Client: The target is nucleoside 2-deoxyribosyltransferase from Pseudomonadota: MRRIYLAGPMTGLPQLNFPAFHAEAARLRALGYDVVNPAELNPNPNTSWQTCMRVDIRELVTCDAVAMLPGWTSSHGATLEHACAVQCGMEVVLASNILSPRQELGAERAEVCHA
The starting nanobody, numbered sequentially, is: QVQLQESGGGLVQAGGSLRLSCAASGRMTSRYDFGWYRQAPGKERELVATIFHGGGELYADSVRGRFTIARDNAKNTVYLQMNSLNPEDTAVYYCNAFDTDTDYFYAPAYWGQGTQVTVSS

Predicted starting complex, target first:
Amino acid sequence: MRRIYLAGPMTGLPQLNFPAFHAEAARLRALGYDVVNPAELNPNPNTSWQTCMRVDIRELVTCDAVAMLPGWTSSHGATLEHACAVQCGMEVVLASNILSPRQELGAERAEVCHA
Amino acid sequence: QVQLQESGGGLVQAGGSLRLSCAASGRMTSRYDFGWYRQAPGKERELVATIFHGGGELYADSVRGRFTIARDNAKNTVYLQMNSLNPEDTAVYYCNAFDTDTDYFYAPAYWGQGTQVTVSS
């Protein structure tokens, strides 16, 4: 696991839940992962959900794994991204279970704590 | 602007069936997706099924093959047919409408107040 997409609820939450996305992206990057953070991909508040989803899905399918933030199970967008990742054979994990640094030696594996 | 009213919940024996209905009213676009979610005591609300405005369906693994979501656009009503119920299906079931044409800022999701489903062993 090298490149991780963050998925979670945004629409209808305070500040579009951007603080939670940014905090998790920072944490995972400090562990050495390459993080795709949709709050960084779609910063313009006037962009439609459909346009944002197109950008998000394009980036999602380039990733090795999707990391699910709290509240994802009741989010229309996040559950759709989860289903896409599963059907594309990506690794699916809870973000909170990613505790180990990405190992750089040989780049043959990363340790992931599963829920 | 969109109002959702669930009905059809109740008490049912394990192995039984129940059909939930969700009547939608108000100002709606042609690009609304609808879903059923459920929340058991002490658990997070979780997706059960989605029906997309284009006609596709998505099911949680735990209900695939047992539950069927359907919509009647003429009546603005969404259904959840629940078969082979077991006690783990006990939850409050919520109808959800999601406007895929909405602005990123606005809350595109609308929720009903929920209907209780209780499956006795």
């Amino acid at each position: 696991m090298r490149r991780i997409y963050l998925a979670g609820p945004m629409t209808g939450l305070p500040q579009l839940n951007f603080p939670a996305f940014h905090a998790e992206a920072a944490r995972l990057r400090a562990l050495g992962y390459d993080v795709v953070n949709p709050a960084e991909l779609n910063p313009n508040p006037n962009t439609s959900w459909q346009t944002c989803m197109r950008v998000d899905i394009r980036e999602l399918v380039t990733c090795d794994a999707v990391a699910m933030l709290p509240g994802w199970t009741s989010s229309h967008g996040a559950t759709l991204e989860h289903a896409c990742a599963v059907q594309c054979g990506m690794e699916v994990v809870l973000a909170s279970n990613i505790l180990s640094p990405r190992q750089e030696l040989g780049a043959e594996r990363a340790e992931v704590c599963h829920a | 602007q969109v109002q959702l009213q669930e009905s059809g919940g109740g008490l049912v024996q394990a192995g039984g069936s129940l059909r939930l209905s969700c009547a939608a009213s108000g100002r709606m676009t042609s690009r609304y997706d609808f879903g059923w979610y459920r929340q058991a005591p002490g658990k997070e609300r979780e997706l059960v099924a989605t029906i997309f405005h284009g006609g596709g369906e998505l099911y949680a693994d735990s209900v695939r093959g047992r539950f069927t979501i359907a919509r009647d656009n003429a009546k603005n009503t969404v259904y959840l047919q629940m078969n082979s119920l077991n006690p783990e299906d006990t939850a409050v079931y919520y109808c959800n409408a999601f406007d895929t044409d909405t602005d990123y800022f606005y809350a595109p999701a609308y929720w009903g107040q929920g209907t209780q489903v209780t499956v006795s062993s």

Consultant: All structures and binding outcomes here are predictions from modeled interfaces, not measurements.

Client: What happens with glutamine in place of the nanobody's Asp33 and leucine in place of Phe98?

Consultant: The variant badly underperforms the start in silico. Originally, Asp33 in CDR1 hydrogen-bonds to the target's His76, while Phe98 in CDR3 rests against target Trp49 and His76. No reliable pose emerges, perhaps because both partners of that histidine change together.

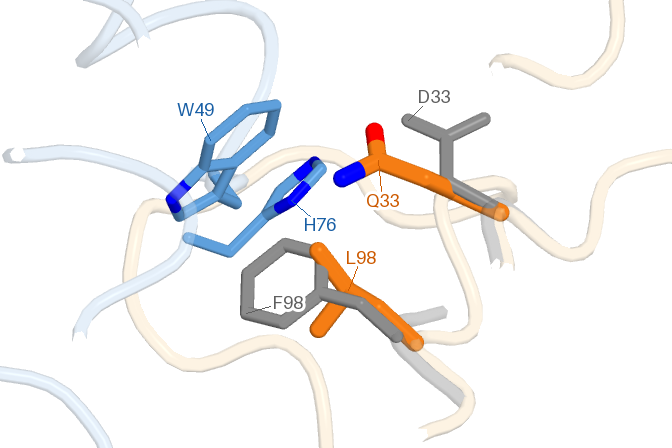
Gln33 and Leu98 overlaid on the earlier pose near target Trp49 and His76, with old side chains gray, new ones orange and target residues blue. Only one of the repeated predictions is pictured each time, with dashes for its possible hydrogen bonds; a bond that most other predictions lack is treated as absent in the text.

Client: And histidine in place of both Phe98 and Tyr104?

Consultant: That is computed to be strongly unfavorable. Tyr104, in CDR3, lay against target Cys52 and bonded backbone to backbone with Thr47. Smaller, more polar rings may cover these surfaces poorly, but the pose is too uncertain to tell.

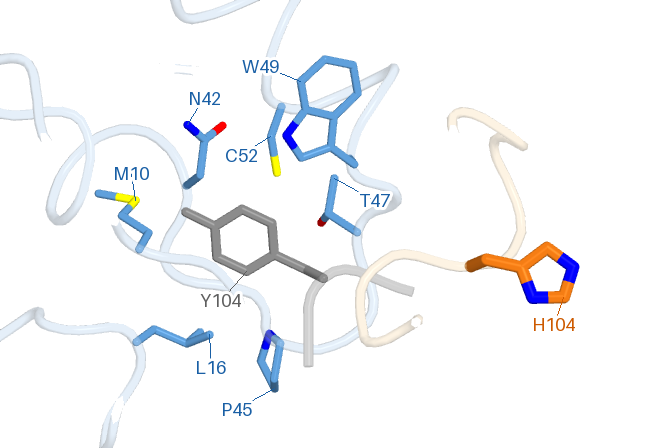
Histidine in place of Tyr104, overlaid on the earlier pose near target Thr47 and Cys52.

Client: Serine in place of Arg31 and isoleucine in place of Asp33, both in CDR1?

Consultant: This underperforms the start in silico. Position 31 only grazes target Gln50 either way. Isoleucine touches target Trp49 and His76 but cannot keep aspartate's hydrogen bond. The pose shifts, and framework backbone bonds to target Thr73 give way to bonds with Ser74.

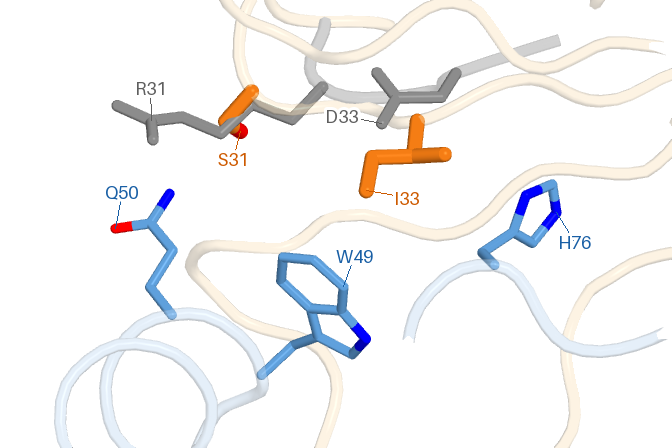
Ile33 and Ser31 with target Trp49, Gln50 and His76.

Client: What about alanine in place of Thr102 and arginine in place of Tyr104?

Consultant: The pair is computed to be favorable and becomes the current lead. Ala102, in CDR3, preserves the backbone bond to target Trp49. Arg104 keeps tyrosine's contacts, adds packing against target Leu16, Asn42 and Trp49, and hydrogen-bonds to the backbone of Asn42 and Asn44. A long chain tipped with hydrogen-bond donors plausibly suits this loop, though alanine may contribute too.

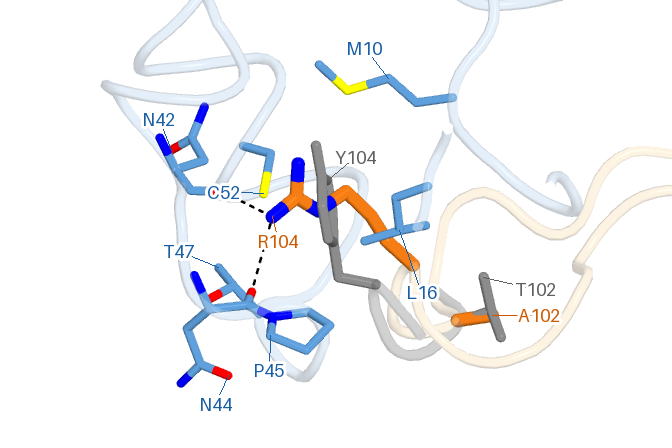
Arg104 and Ala102 with target Leu16, Asn42, Asn44 and Cys52.

Client: From there, isoleucine in place of Asp33 and proline in place of Thr100?

Consultant: In silico, this underperforms the current lead. Pro100, in CDR3, makes backbone bonds with target Trp49 and Gln50 but lacks threonine's side-chain bond to Gln50. Ile33 again forfeits the His76 hydrogen bond, a possible cause shared with the earlier isoleucine variant.

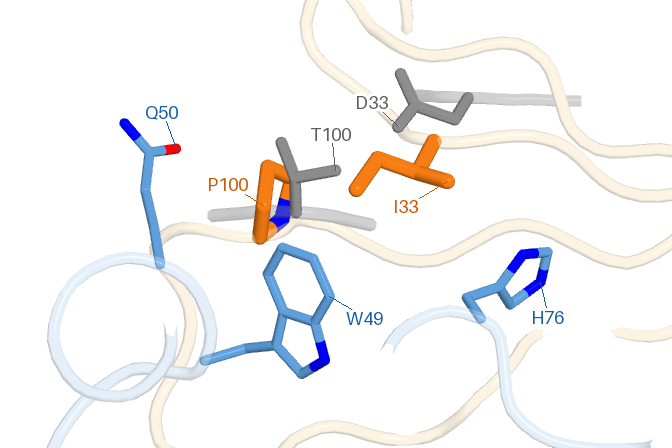
Pro100 and Ile33 with target Trp49, Gln50 and His76.

Client: Tyrosine in place of Phe98, with glycine in place of Asp101?

Consultant: The computed effect is strongly unfavorable, with no dependable pose. Asp101 only brushed target Ser48 and Gln50. Tyrosine's hydroxyl might fit poorly by target Trp49 and His76, or glycine might loosen CDR3.

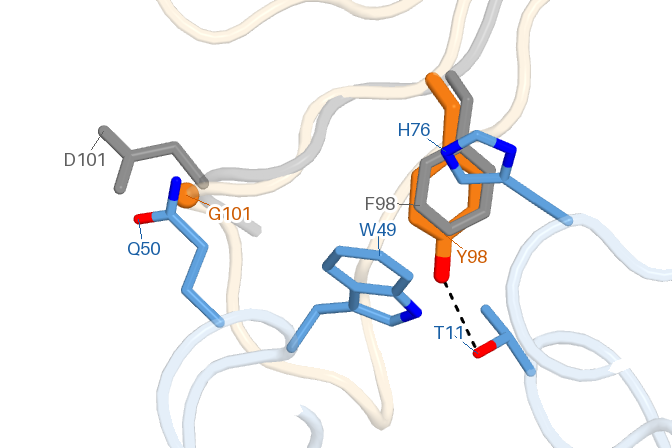
Tyr98 and Gly101 with target Trp49, Gln50 and His76.

Client: Glutamate in place of Asp33 and serine in place of the nanobody's Thr50?

Consultant: This also underperforms heavily in silico, and its placement is uncertain. Thr50, in CDR2, scarcely reached target His76. Glutamate keeps aspartate's charge but is longer, so charge alone may not suffice.

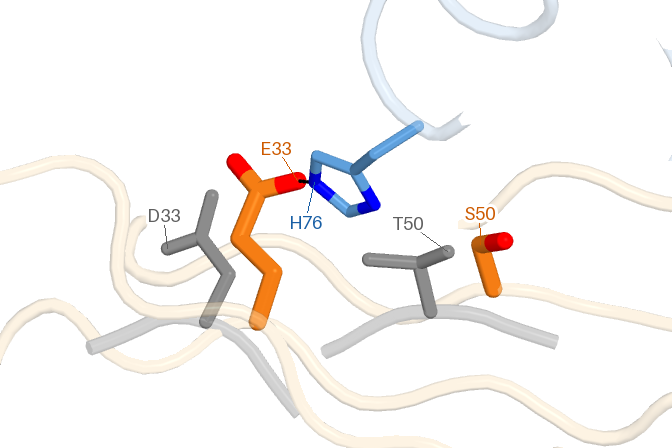
Glu33 and Ser50 with target His76.

Client: Within CDR3, what about proline in place of both Thr100 and Asp103, glycine in place of Phe105 and isoleucine in place of Pro108?

Consultant: This variant outperforms the current lead in silico and takes over. Pro100 holds onto target Trp49 and Gln50, and Pro103 lies against Asn46 as aspartate did. Gly105 gives up packing on target Pro45 but keeps its backbone bond there. Ile108 retains target Thr11 and also reaches Trp49. The prolines may stiffen the loop while isoleucine adds hydrophobic contact, but their effects cannot be separated.

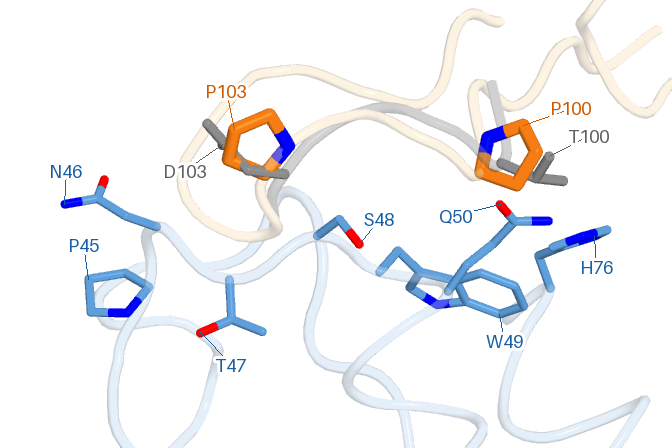
Pro100 and Pro103 with target Asn46, Trp49 and Gln50.

Client: Next, glycine in place of Tyr106 and glutamate in place of Ala109?

Consultant: These CDR3 replacements are computed to be favorable, so the current lead now carries them. Position 106 loses a faint touch on target Asn46, and Glu109 just reaches target Thr11 and His76, where alanine had no lasting contact. Arg104 regains a bond to the target's Asn44 backbone, lost in the previous step. Such small changes explain the gain only partly.

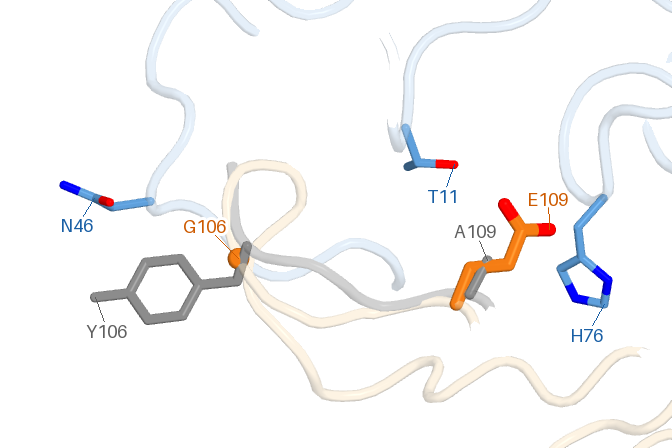
Glu109 and Gly106 with target Thr11, Asn46 and His76.

Client: Glutamate in place of Asp33, with glutamine in place of Glu109?

Consultant: That is computed to be strongly unfavorable. Glu33 still hydrogen-bonds to target His76, but Gln109 and the nanobody's Phe52 lose touch with it. The longer acid or the missing charge at 109 could be responsible; keeping the bond is not enough.

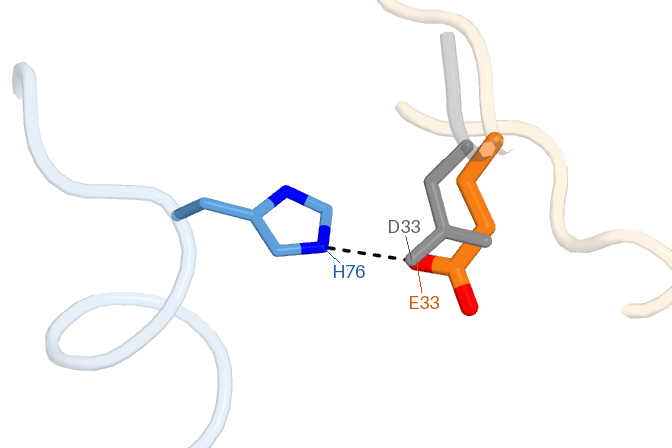
Glutamate in place of Asp33, with target His76.

Client: Methionine in place of Pro100, isoleucine in place of Arg104, aspartate in place of Gly105 and tyrosine in place of Ile108?

Consultant: Together they underperform by a wide margin in silico. Met100 keeps proline's contacts, and Asp105 adds packing on target Pro45. Ile104 still packs but cannot hydrogen-bond to target Asn42 and Asn44, while Tyr108 loses Thr11 and Trp49. Those losses probably matter most.

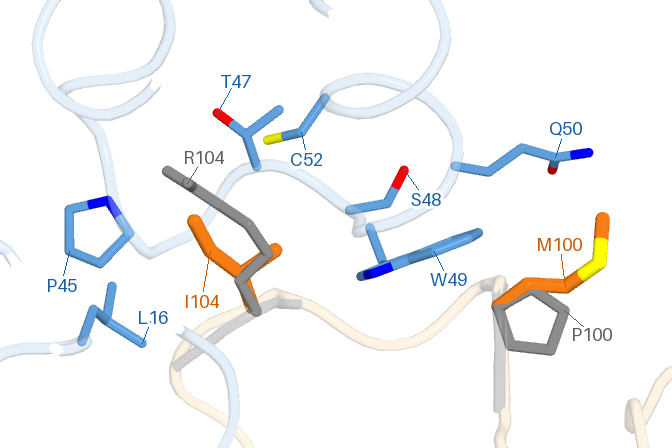
Ile104 and Met100 with target Leu16, Trp49, Gln50 and Cys52.

Client: Serine in place of Leu58, leucine in place of Phe98, threonine in place of Pro103 and methionine in place of Arg104?

Consultant: The set is computed to be very unfavorable and yields no trustworthy pose. Leu58, in CDR2, rested on target Ala83, and Pro103 on Asn46. Serine offers less hydrophobic surface, leucine has no ring and methionine lacks arginine's donors, so several contacts may suffer.

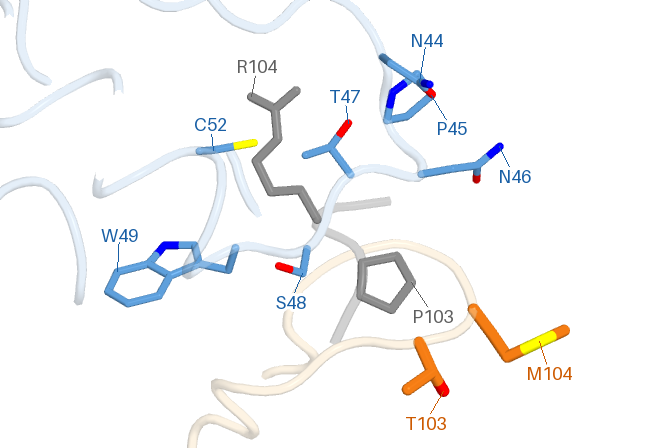
Met104 and Thr103 overlaid on the earlier pose near target Asn44, Asn46 and Trp49.

Client: Leucine in place of the nanobody's Phe52, and arginine in place of Gly105?

Consultant: The variant underperforms in silico. Position 52, in CDR2, trades target His76 for Leu80. Arg105 adds packing on target Pro45 and a hydrogen bond to Asn46. Those gains may not offset losing a ring beside His76, or glycine's backbone freedom.

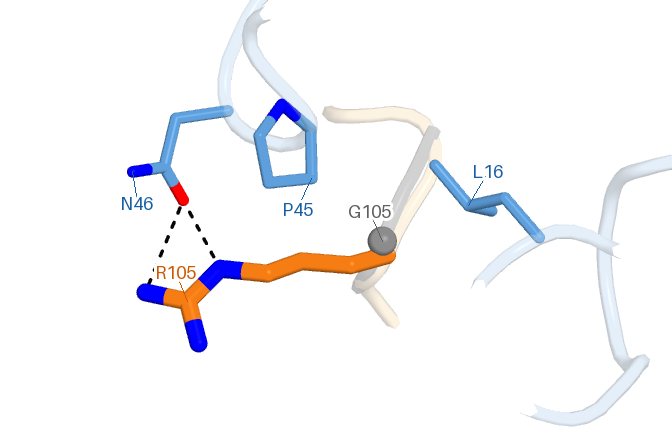
Arginine in place of Gly105, with target Pro45 and Asn46.

Client: Tyrosine in place of Asp33 and glutamate in place of Phe98?

Consultant: The computed result is strongly unfavorable. Tyr33 leaves target His76 for Trp49, and Glu98 hardly reaches either. The nanobody's Tyr37 and Thr50 bond to His76 instead, apparently without making up for a charge replacing hydrophobic packing.

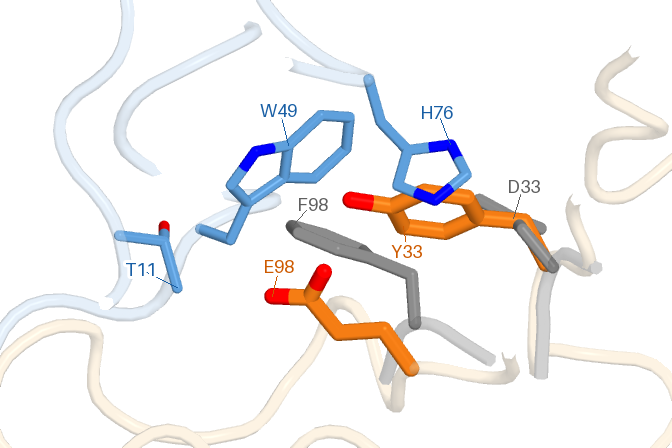
Glu98 and Tyr33 with target Thr11, Trp49 and His76.

Client: Arginine in place of Phe98, asparagine in place of Asp101, alanine in place of Ile108 and glutamine in place of Glu109?

Consultant: In silico, this underperforms severely. Arg98 hydrogen-bonds to target His76 but abandons Trp49, and Asp33 loses its His76 bond. Ala108 seems too short to reach target Thr11 or Trp49, while positions 101 and 109 stay peripheral. Less CDR3 packing around Trp49 is a plausible cost.

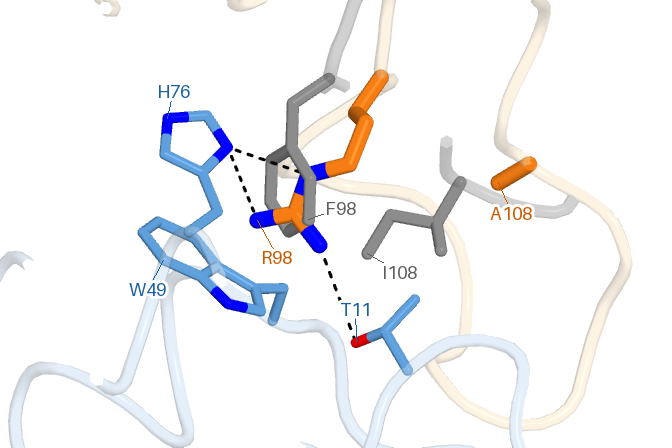
Arg98 and Ala108 with target Thr11, Trp49 and His76.

Client: Phenylalanine in place of His53, asparagine in place of both Phe98 and Asp101, and threonine in place of Pro103?

Consultant: This is computed to be highly unfavorable. Position 53, in CDR2, loses its light touch on target Gln50, while 101 and 103 keep their contacts. Small, polar Asn98 retains only target His76. Arg104 also slips off Trp49 and Ile108 off Thr11, suggesting a wider disturbance of CDR3.

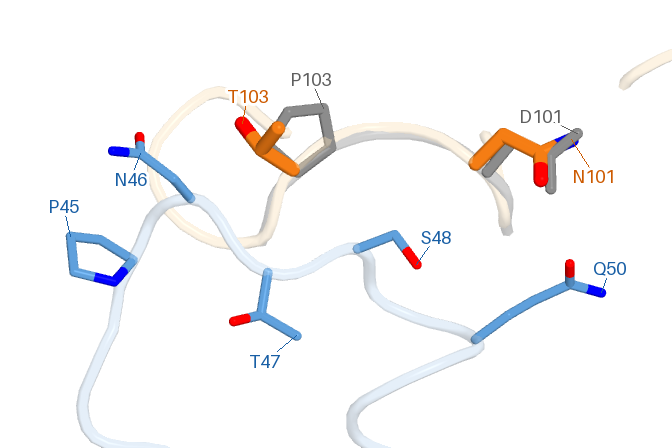
Thr103 and Asn101 with target Asn46, Ser48 and Gln50.

Client: Threonine in place of His53 and leucine in place of Phe98?

Consultant: The pair greatly underperforms in silico. Thr53 no longer reaches target Gln50. Leu98 still touches target Trp49 and His76, yet Asp33's bond and Phe52's packing with His76 disappear. The flat phenyl ring may help organize this cluster, though the replacement at 53 could share the blame.

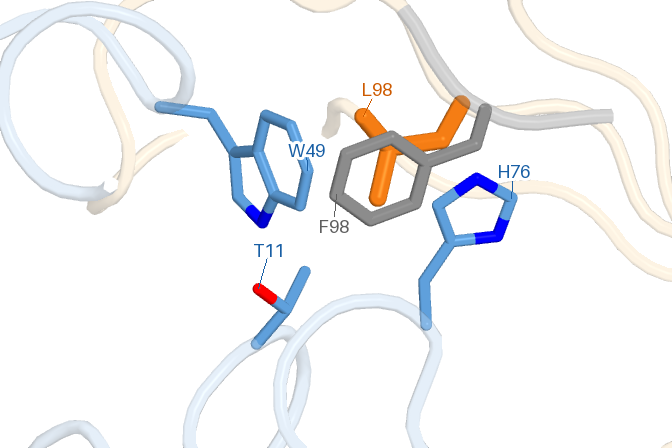
Leucine in place of Phe98, with target Trp49 and His76.

Client: Which design comes out best overall?

Consultant: The one carrying Pro100, Ala102, Pro103, Arg104, Gly105, Gly106, Ile108 and Glu109, all in CDR3. It far outperforms the start in silico, with a confidently predicted interface: QVQLQESGGGLVQAGGSLRLSCAASGRMTSRYDFGWYRQAPGKERELVATIFHGGGELYADSVRGRFTIARDNAKNTVYLQMNSLNPEDTAVYYCNAFDPDAPRGGAIEYWGQGTQVTVSS

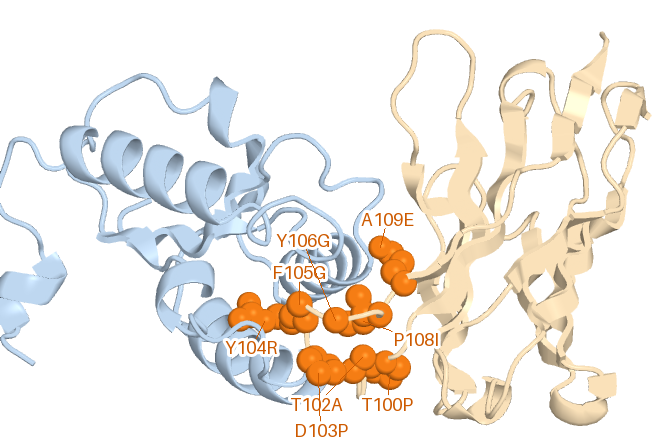
The final complex, with target pale blue, nanobody pale orange and side chains that differ from the start as orange spheres.

Client: What does this target want from a binder?

Consultant: The predictions favor close packing around the target's helical Trp49 and His76: a short acid at nanobody position 33, phenylalanine at 52 and 98, and a branched hydrophobic side chain at 108. For the target's Asn42 to Thr47 loop, they favor arginine at 104, which both packs and donates hydrogen bonds, within a proline- and glycine-rich CDR3 that pairs backbone to backbone with the target. Framework Tyr37, Arg45 and Leu47 hold target Thr73, Ser74 and Thr79, and Leu58 covers Ala83.

They argue against replacing Asp33 or Phe98, even conservatively, or removing the donors at 104. Each such variant fares worse, although all carry other replacements, so the evidence for any single position is indirect.